# Shaping a nanobody against an S1 domain protein

The surface this nanobody covers consists of several strands and an adjoining loop on an RNA binding S1 domain protein from Actinomycetes.

Target: MPHQDGAHSAWDLFVAGHEVGDVLIAPVTKAVPVGVFVRLSKTIEGLVHQDSLSGAPDVGDLLRVRIDEIDRTRRRVRLSAS

Starting nanobody: QVQLQESGGGLVQAGGSLRLSCAAAGRTVSSYAMGWFRQAPGKEREFVGTMDPDGTVTYYADSVKGRFIISRDNAKNTVYLQMNSLKPEDTAVYYCAAEKEAIIRRKSWPYWGQGTQVTVSS

A model of the two together, with the target as the first chain:
């Protein structure tokens, strides 16, 4: 975690500015068997599970996504394509 | 099928502003993700930015973020690109495009306008 030492880490700024249900447009950074990762900020990625995808996006494609869960313990964001 | 026509291009000094328009016909702009692309001489066409069908979220290429703003007027069925703090490297033909799919390809969209020239001089 590149920002673990700061009072206002990138993670802290993200969770202060977002909530479950928010809609974003985000680029795909990596495809994995269970879905795709998308870039939410310079240092934050989220997972879009394949069940919400209508096709097979390539790296660099944009997805319209909704935040389904912000896991503060694991510092993970889970999203669905919407 | 939607038809798109850009306008508003021209010559502008570095640091200046221009607003491009993309008038749509055949379908409403609110049925599509609307996007802007540009192509400089001798370069591949590059993505500039997009607005979702609801008109509530946008995404911009890093090279224009903070300087360019996409907006729309549903009554006129028109999408705009406000370009501020223009630089010589912004010189290109600008294209409006439309995409209906949930996956928005960065390089290939099904519907395109004819383009409008923007030239930024120093």
């Amino acid at each position: 975690m590149p920002h673990q030492d700061g009072a206002h880490s990138a993670w802290d700024l993200f969770v202060a500015g977002h909530e479950v249900g928010d809609v974003l447009i985000a680029p795909v950074t990596k495809a994995v068997p269970v879905g795709v990762f998308v870039r939410l900020s310079k240092t934050i990625e989220g997972l879009v599970h394949q069940d919400s995808l209508s096709g097979a996006p390539d790296v660099g494609d944009l997805l319209r996504v909704r935040i389904d869960e912000i896991d503060r313990t694991r510092r993970r964001v889970r999203l669905s394509a919407s | 099928q939607v038809q798109l026509q850009e306008s508003g291009g021209g010559l502008v000094q570095a640091g200046g502003s221009l607003r491009l328009s993309c008038a749509a016909a055949g379908r409403t702009v609110s049925s599509y993700a609307m996007g802007w692309f540009r192509q400089a001489p001798g370069k591949e066409r590059e993505f500039v930015g997009t607005m979702d069908p609801d008109g509530t979220v946008t995404y911009y290429a890093d090279s224009v973020k903070g300087r360019f703003i996409i907006s729309r007027d549903n009554a006129k069925n028109t999408v705009y690109l406000q370009m501020n703090s223009l630089k010589p490297e912004d010189t290109a033909v600008y294209y409006c495009a439309a995409e209906k799919e949930a996956i928005i390809r960065r390089k290939s969209w099904p519907y395109w306008g004819q383009g409008t020239q923007v030239t930024v001089s120093s």

The strands carry nonpolar target residues such as V23, I25 and L62 alongside the charged D61 and R64, and the loop runs from S54 to D58. Numbering is sequential along each chain rather than by an antibody scheme. All structures and binding outcomes here are computed, and none has been tested experimentally.

Each variant is built on the running best, initially the starting nanobody. Substitutions always refer to the binder.

## 1. R105K

If R105K is made, the binder is predicted to bind about equally well. In CDR3, lysine keeps arginine's salt bridges to target D58 and D61, so either positive side chain appears to serve. The starting design stays.

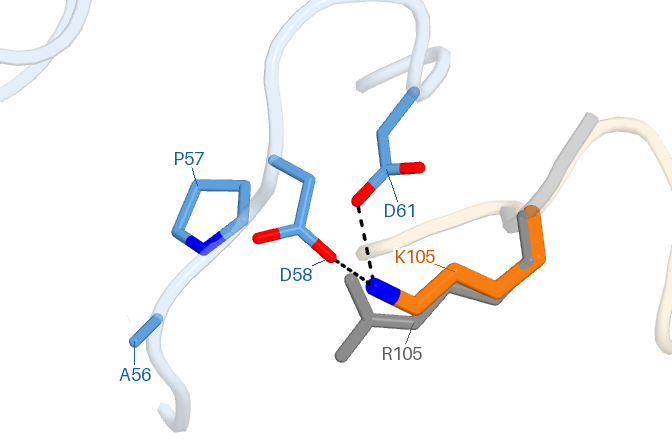
R105K near target D58 and D61, with the old side chain gray, the new one orange and target residues blue. Each close-up shows one of several predicted models, with close polar atoms joined by dashes; the text goes by what most predictions agree on, which may be fewer bonds.

## 2. V57A + R105K

V57A + R105K likely favors complex formation. In CDR2, alanine retains valine's contacts with target V23 and I25 and adds L24, while binder D52 gains packing on I25. Because R105K alone is neutral, the gain probably comes from alanine letting CDR2 sit closer. Both substitutions enter the running best.

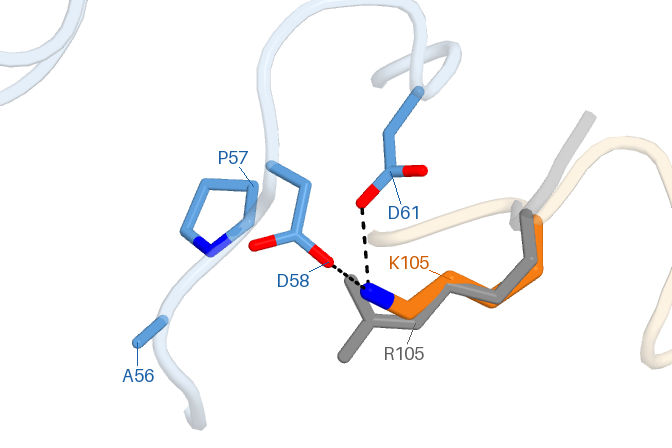
R105K beside target P57, D58 and D61.

## 3. D52Y + K105F

Against the running best, D52Y + K105F computes as strongly negative for binding. No reliable complex emerges. Binder D52 normally pairs with target R64, and K105 with target D58 and D61. Uncharged aromatic rings can replace neither pairing, though the two effects cannot be separated.

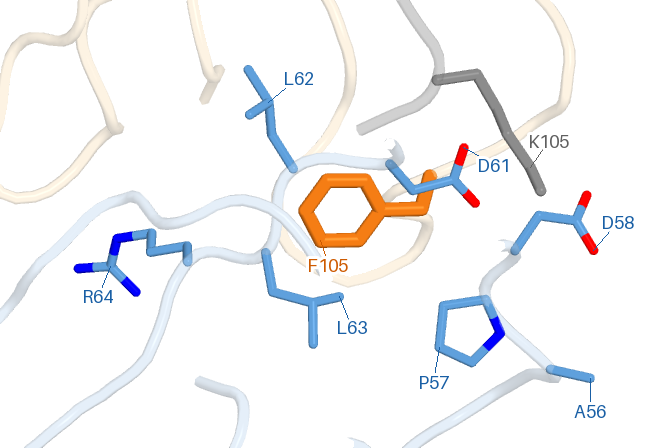
K105F overlaid on the earlier pose, near target D58, D61 and L62.

## 4. Y59F + K105R

When Y59F + K105R is introduced, predicted binding holds steady. Phenylalanine covers target I25, P27 and L62 as tyrosine does, and arginine keeps both salt bridges. The hydroxyl at CDR2 position 59 seems dispensable, but the running best is unchanged.

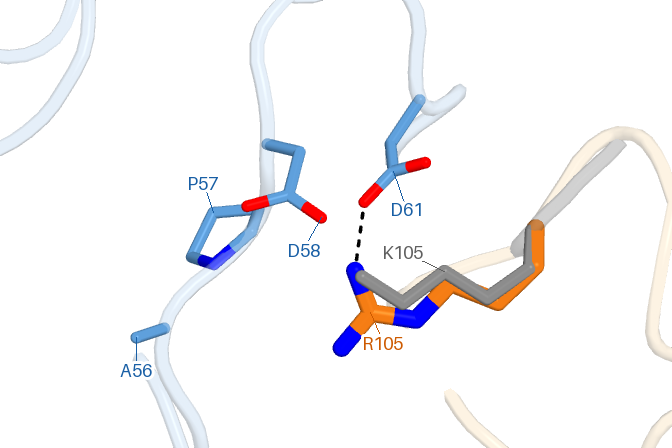
K105R beside target D58 and D61.

## 5. A57G + Y59S

For A57G + Y59S, the predicted verdict is strongly unfavorable. The binder finds no dependable placement. Together, the substitutions strip away a methyl group and a ring that cover target V23, L24, I25, P27 and L62, probably leaving too little nonpolar contact.

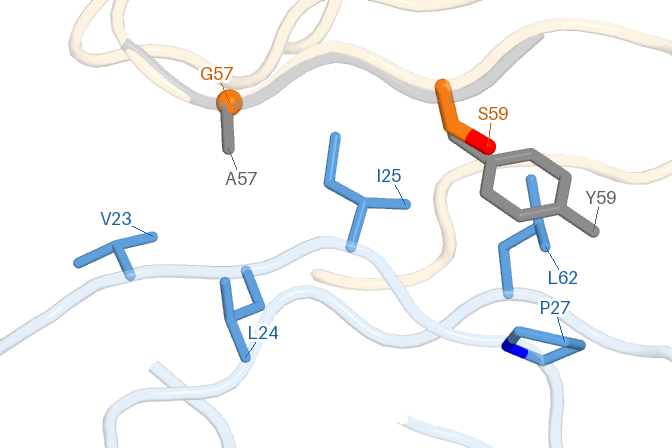
A57G and Y59S overlaid on the earlier pose, near target V23, I25 and P27.

## 6. E101Q + I104R

If E101Q + I104R is made, the binder is expected to bind far worse. The complex becomes uncertain. Binder E101 has no stable target contact, whereas I104 rests against target L62 and forms a backbone-to-backbone hydrogen bond with it. Placing a charge against that leucine is the likelier problem, though it is not tested alone.

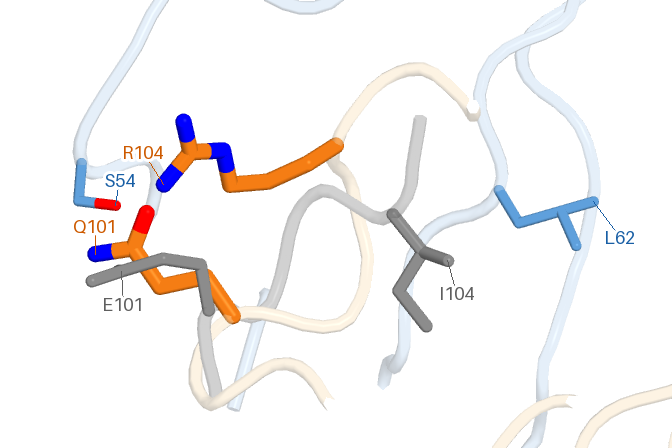
E101Q and I104R overlaid on the earlier pose, with target S54 and L62.

## 7. D52E + K105Y

D52E + K105Y likely disfavors complex formation heavily. No convincing binding mode remains. Glutamate keeps the charge facing target R64 but is longer, while tyrosine removes the charge facing target D58 and D61. That loss, shared with variant 3, is a plausible cause, but both variants also alter binder position 52.

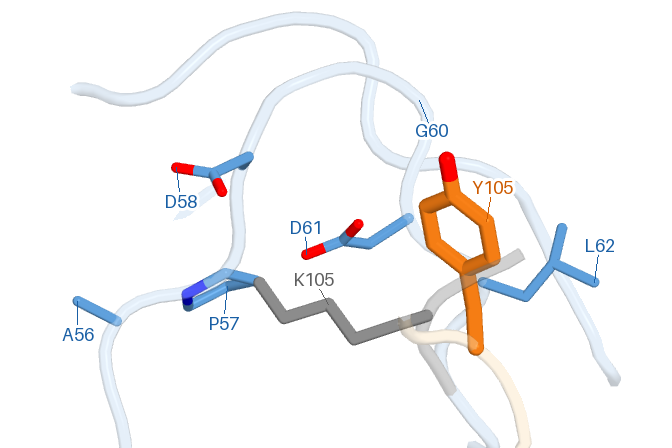
K105Y overlaid on the earlier pose, near target D58, G60 and D61.

## 8. T56I + T58S

The computed outcome of T56I + T58S is positive for binding. In CDR2, T56 has no lasting target contact, but isoleucine just reaches target V23. Position 58 grazes target I25 as either threonine or serine. Extra nonpolar coverage may help, although such light contacts hardly explain the gain. Both substitutions are carried forward.

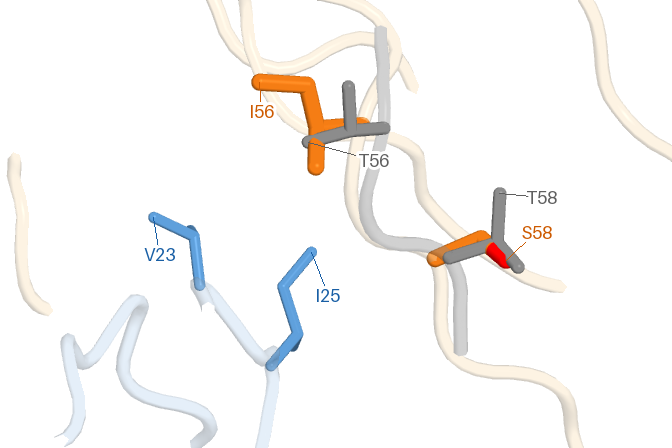
T56I and T58S near target V23 and I25.

## 9. D52L + I103F

When D52L + I103F is introduced, predicted binding declines sharply. The binder's position is no longer well defined. Leucine cannot form the salt bridge to target R64, and phenylalanine may be too bulky where binder I103 nestles against target G55, P57, D61 and L63. Either could be responsible.

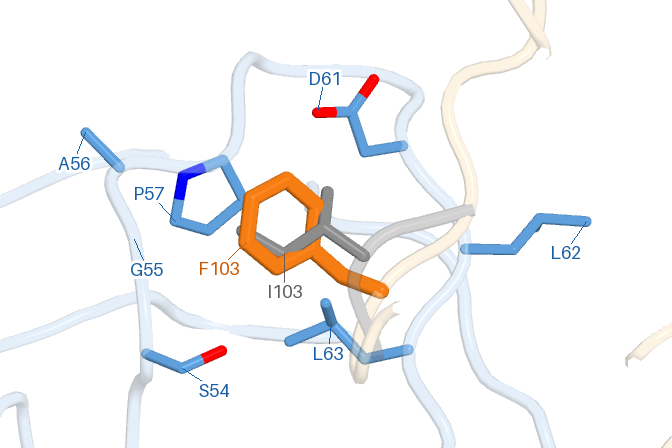
I103F among target G55, P57, D61 and L63.

## 10. T50N + R106G

Looking at T50N + R106G, the modelled verdict is very unfavorable. No trustworthy pose results. Binder T50 lies against target I25, while R106 contacts target L62 and hydrogen-bonds to the G60 backbone. Asparagine is more polar than threonine and glycine has no side chain, so nonpolar packing may suffer at both sites.

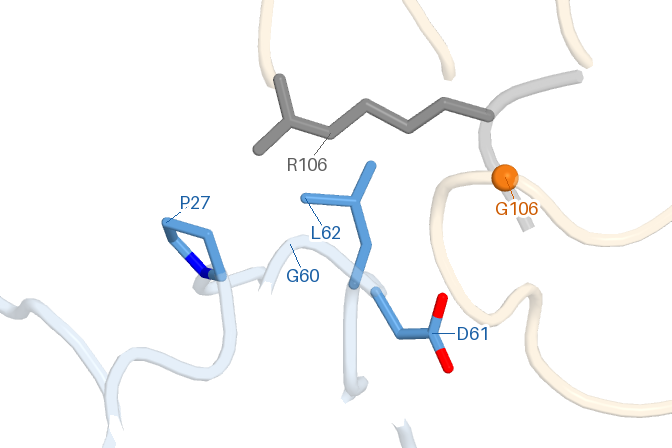
R106G overlaid on the earlier pose, near target G60 and L62.

## 11. Y59I

If Y59I is made, the binder is predicted to bind worse. Isoleucine still touches target I25, P27 and L62, so the contact partners do not explain the decline. Since phenylalanine is tolerated, a broad, flat ring probably covers this patch better than a branched chain.

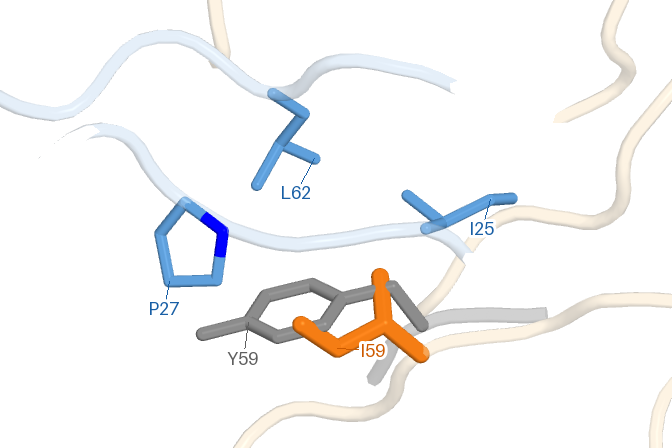
Y59I against target I25, P27 and L62.

## 12. T28G + K105R

T28G + K105R likely disfavors complex formation. Arginine keeps the salt bridges, and CDR1 position 28 has no consistent target contact before or after. Elsewhere, binder P53 and A102 gain contacts with target R64, while D52 loses packing on R64 and R106 on L62. Earlier lysine and arginine exchanges are neutral, so an indirect effect of the flexible glycine is plausible.

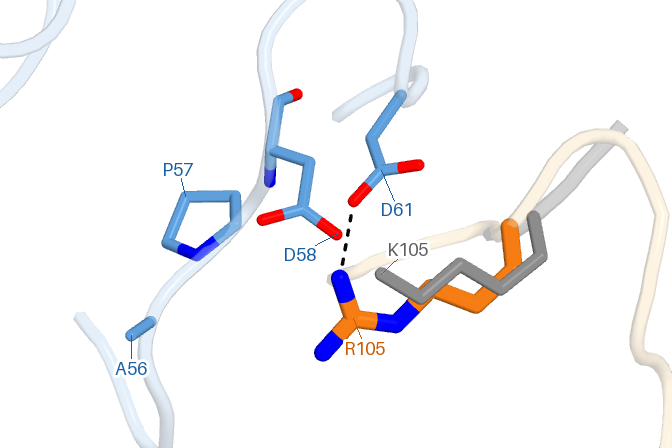
K105R near target P57, D58 and D61.

## 13. P53I + R106N

Relative to the running best, P53I + R106N computes as deeply negative for binding. Isoleucine loses proline's faint contact with target R64 and may alter the shape of CDR2. Asparagine only brushes target G60 and D61, giving up arginine's hydrogen bond to G60 and its packing on L62. Either substitution may contribute.

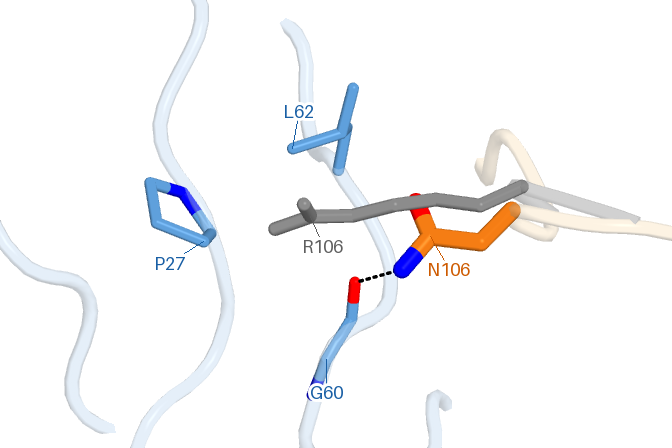
R106N near target P27, G60 and L62.

## 14. A57L

When A57L enters the running best, modelled binding declines. Leucine keeps target V23, L24 and I25 and also reaches R64, but binder T50 loses its packing on I25, as does D52 on R64. The larger side chain appears to crowd its neighbors, consistent with alanine's apparent advantage over valine. Alanine stays.

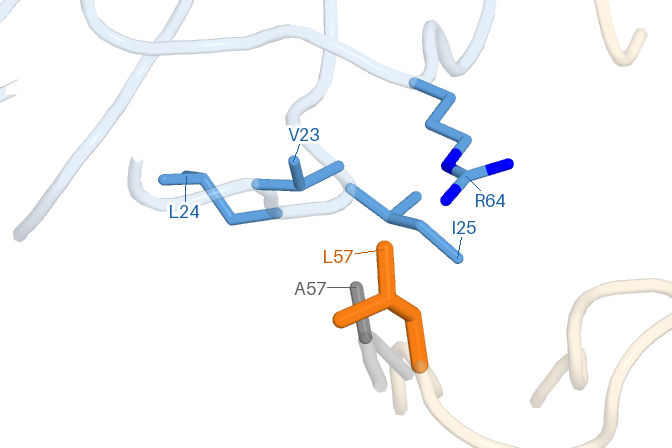
A57L beside target V23, L24, I25 and R64.

## 15. D54Y + Y59V

For D54Y + Y59V, the predicted verdict is strongly unfavorable. The two proteins adopt no reliable arrangement. Tyrosine removes binder D54's salt bridge to target R64, and valine removes the ring over target I25, P27 and L62. Variant 11 suggests that losing the ring accounts for some of the cost.

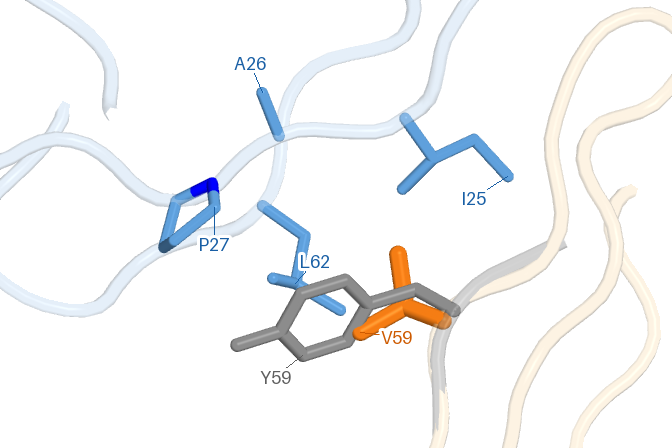
Y59V overlaid on the earlier pose, near target I25, P27 and L62.

## 16. R106L

If R106L is made, the binder is expected to bind better. Leucine gives up the hydrogen bond to target G60 but keeps the packing on L62. Binder K105 loses its packing on target D61 while retaining both salt bridges. Nonpolar contact with L62 thus seems more valuable than the hydrogen bond, which also fits the poor glycine and asparagine variants. R106L is kept.

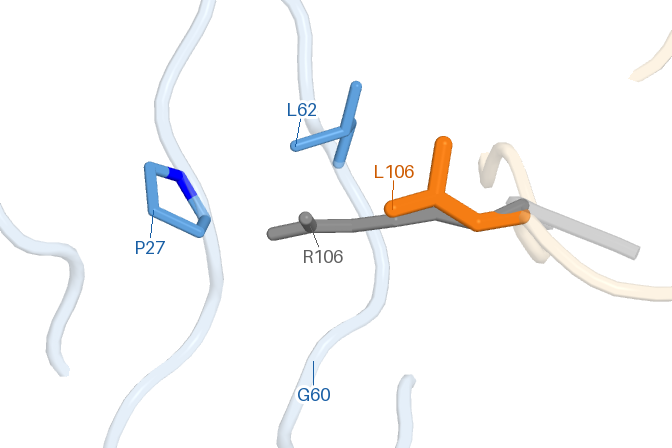
R106L near target P27, G60 and L62.

## The resulting design and what the target favors

The overall best is variant 16, which carries T56I, V57A, T58S, R105K and R106L. It is predicted to bind far better than the starting nanobody, with a confidently modelled interface.

Final nanobody: QVQLQESGGGLVQAGGSLRLSCAAAGRTVSSYAMGWFRQAPGKEREFVGTMDPDGIASYYADSVKGRFIISRDNAKNTVYLQMNSLKPEDTAVYYCAAEKEAIIKLKSWPYWGQGTQVTVSS

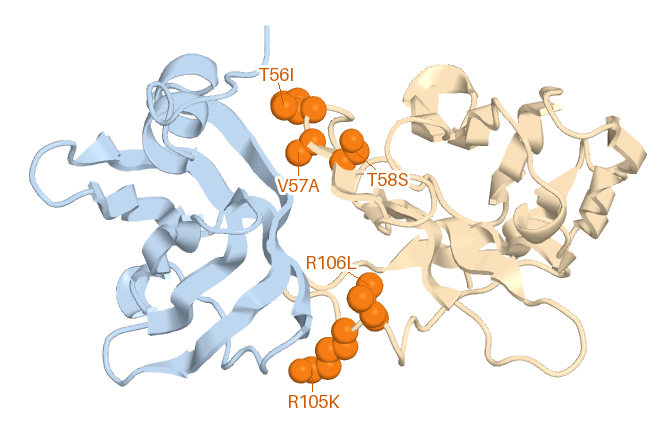
The whole final complex, with the target pale blue, the binder pale orange and side chains that differ from the start as orange spheres.

The predictions favor nonpolar cover for the target's strands. Target L62 is met by binder F47 from the framework, Y59, I104 and L106, with I104 also bonding to its backbone. Binder T50, I56 and A57 cover target V23 to I25, and I103 fits against the loop. Position 57 does best with a small alanine, and 106 with leucine. Position 59 suits an aromatic ring; its tyrosine hydrogen-bonds to target R39 in the final model, though phenylalanine does as well in an earlier design.

The predictions also favor matched charges: binder D52 and D54 opposite target R64, and lysine or arginine at 105 opposite target D58 and D61.

They argue against bulk at 57 and against losing the ring at 59. Removing the salt bridges, enlarging 103, charging 104 or placing a small or short polar residue at 106 also looks risky, although that evidence comes only from paired substitutions.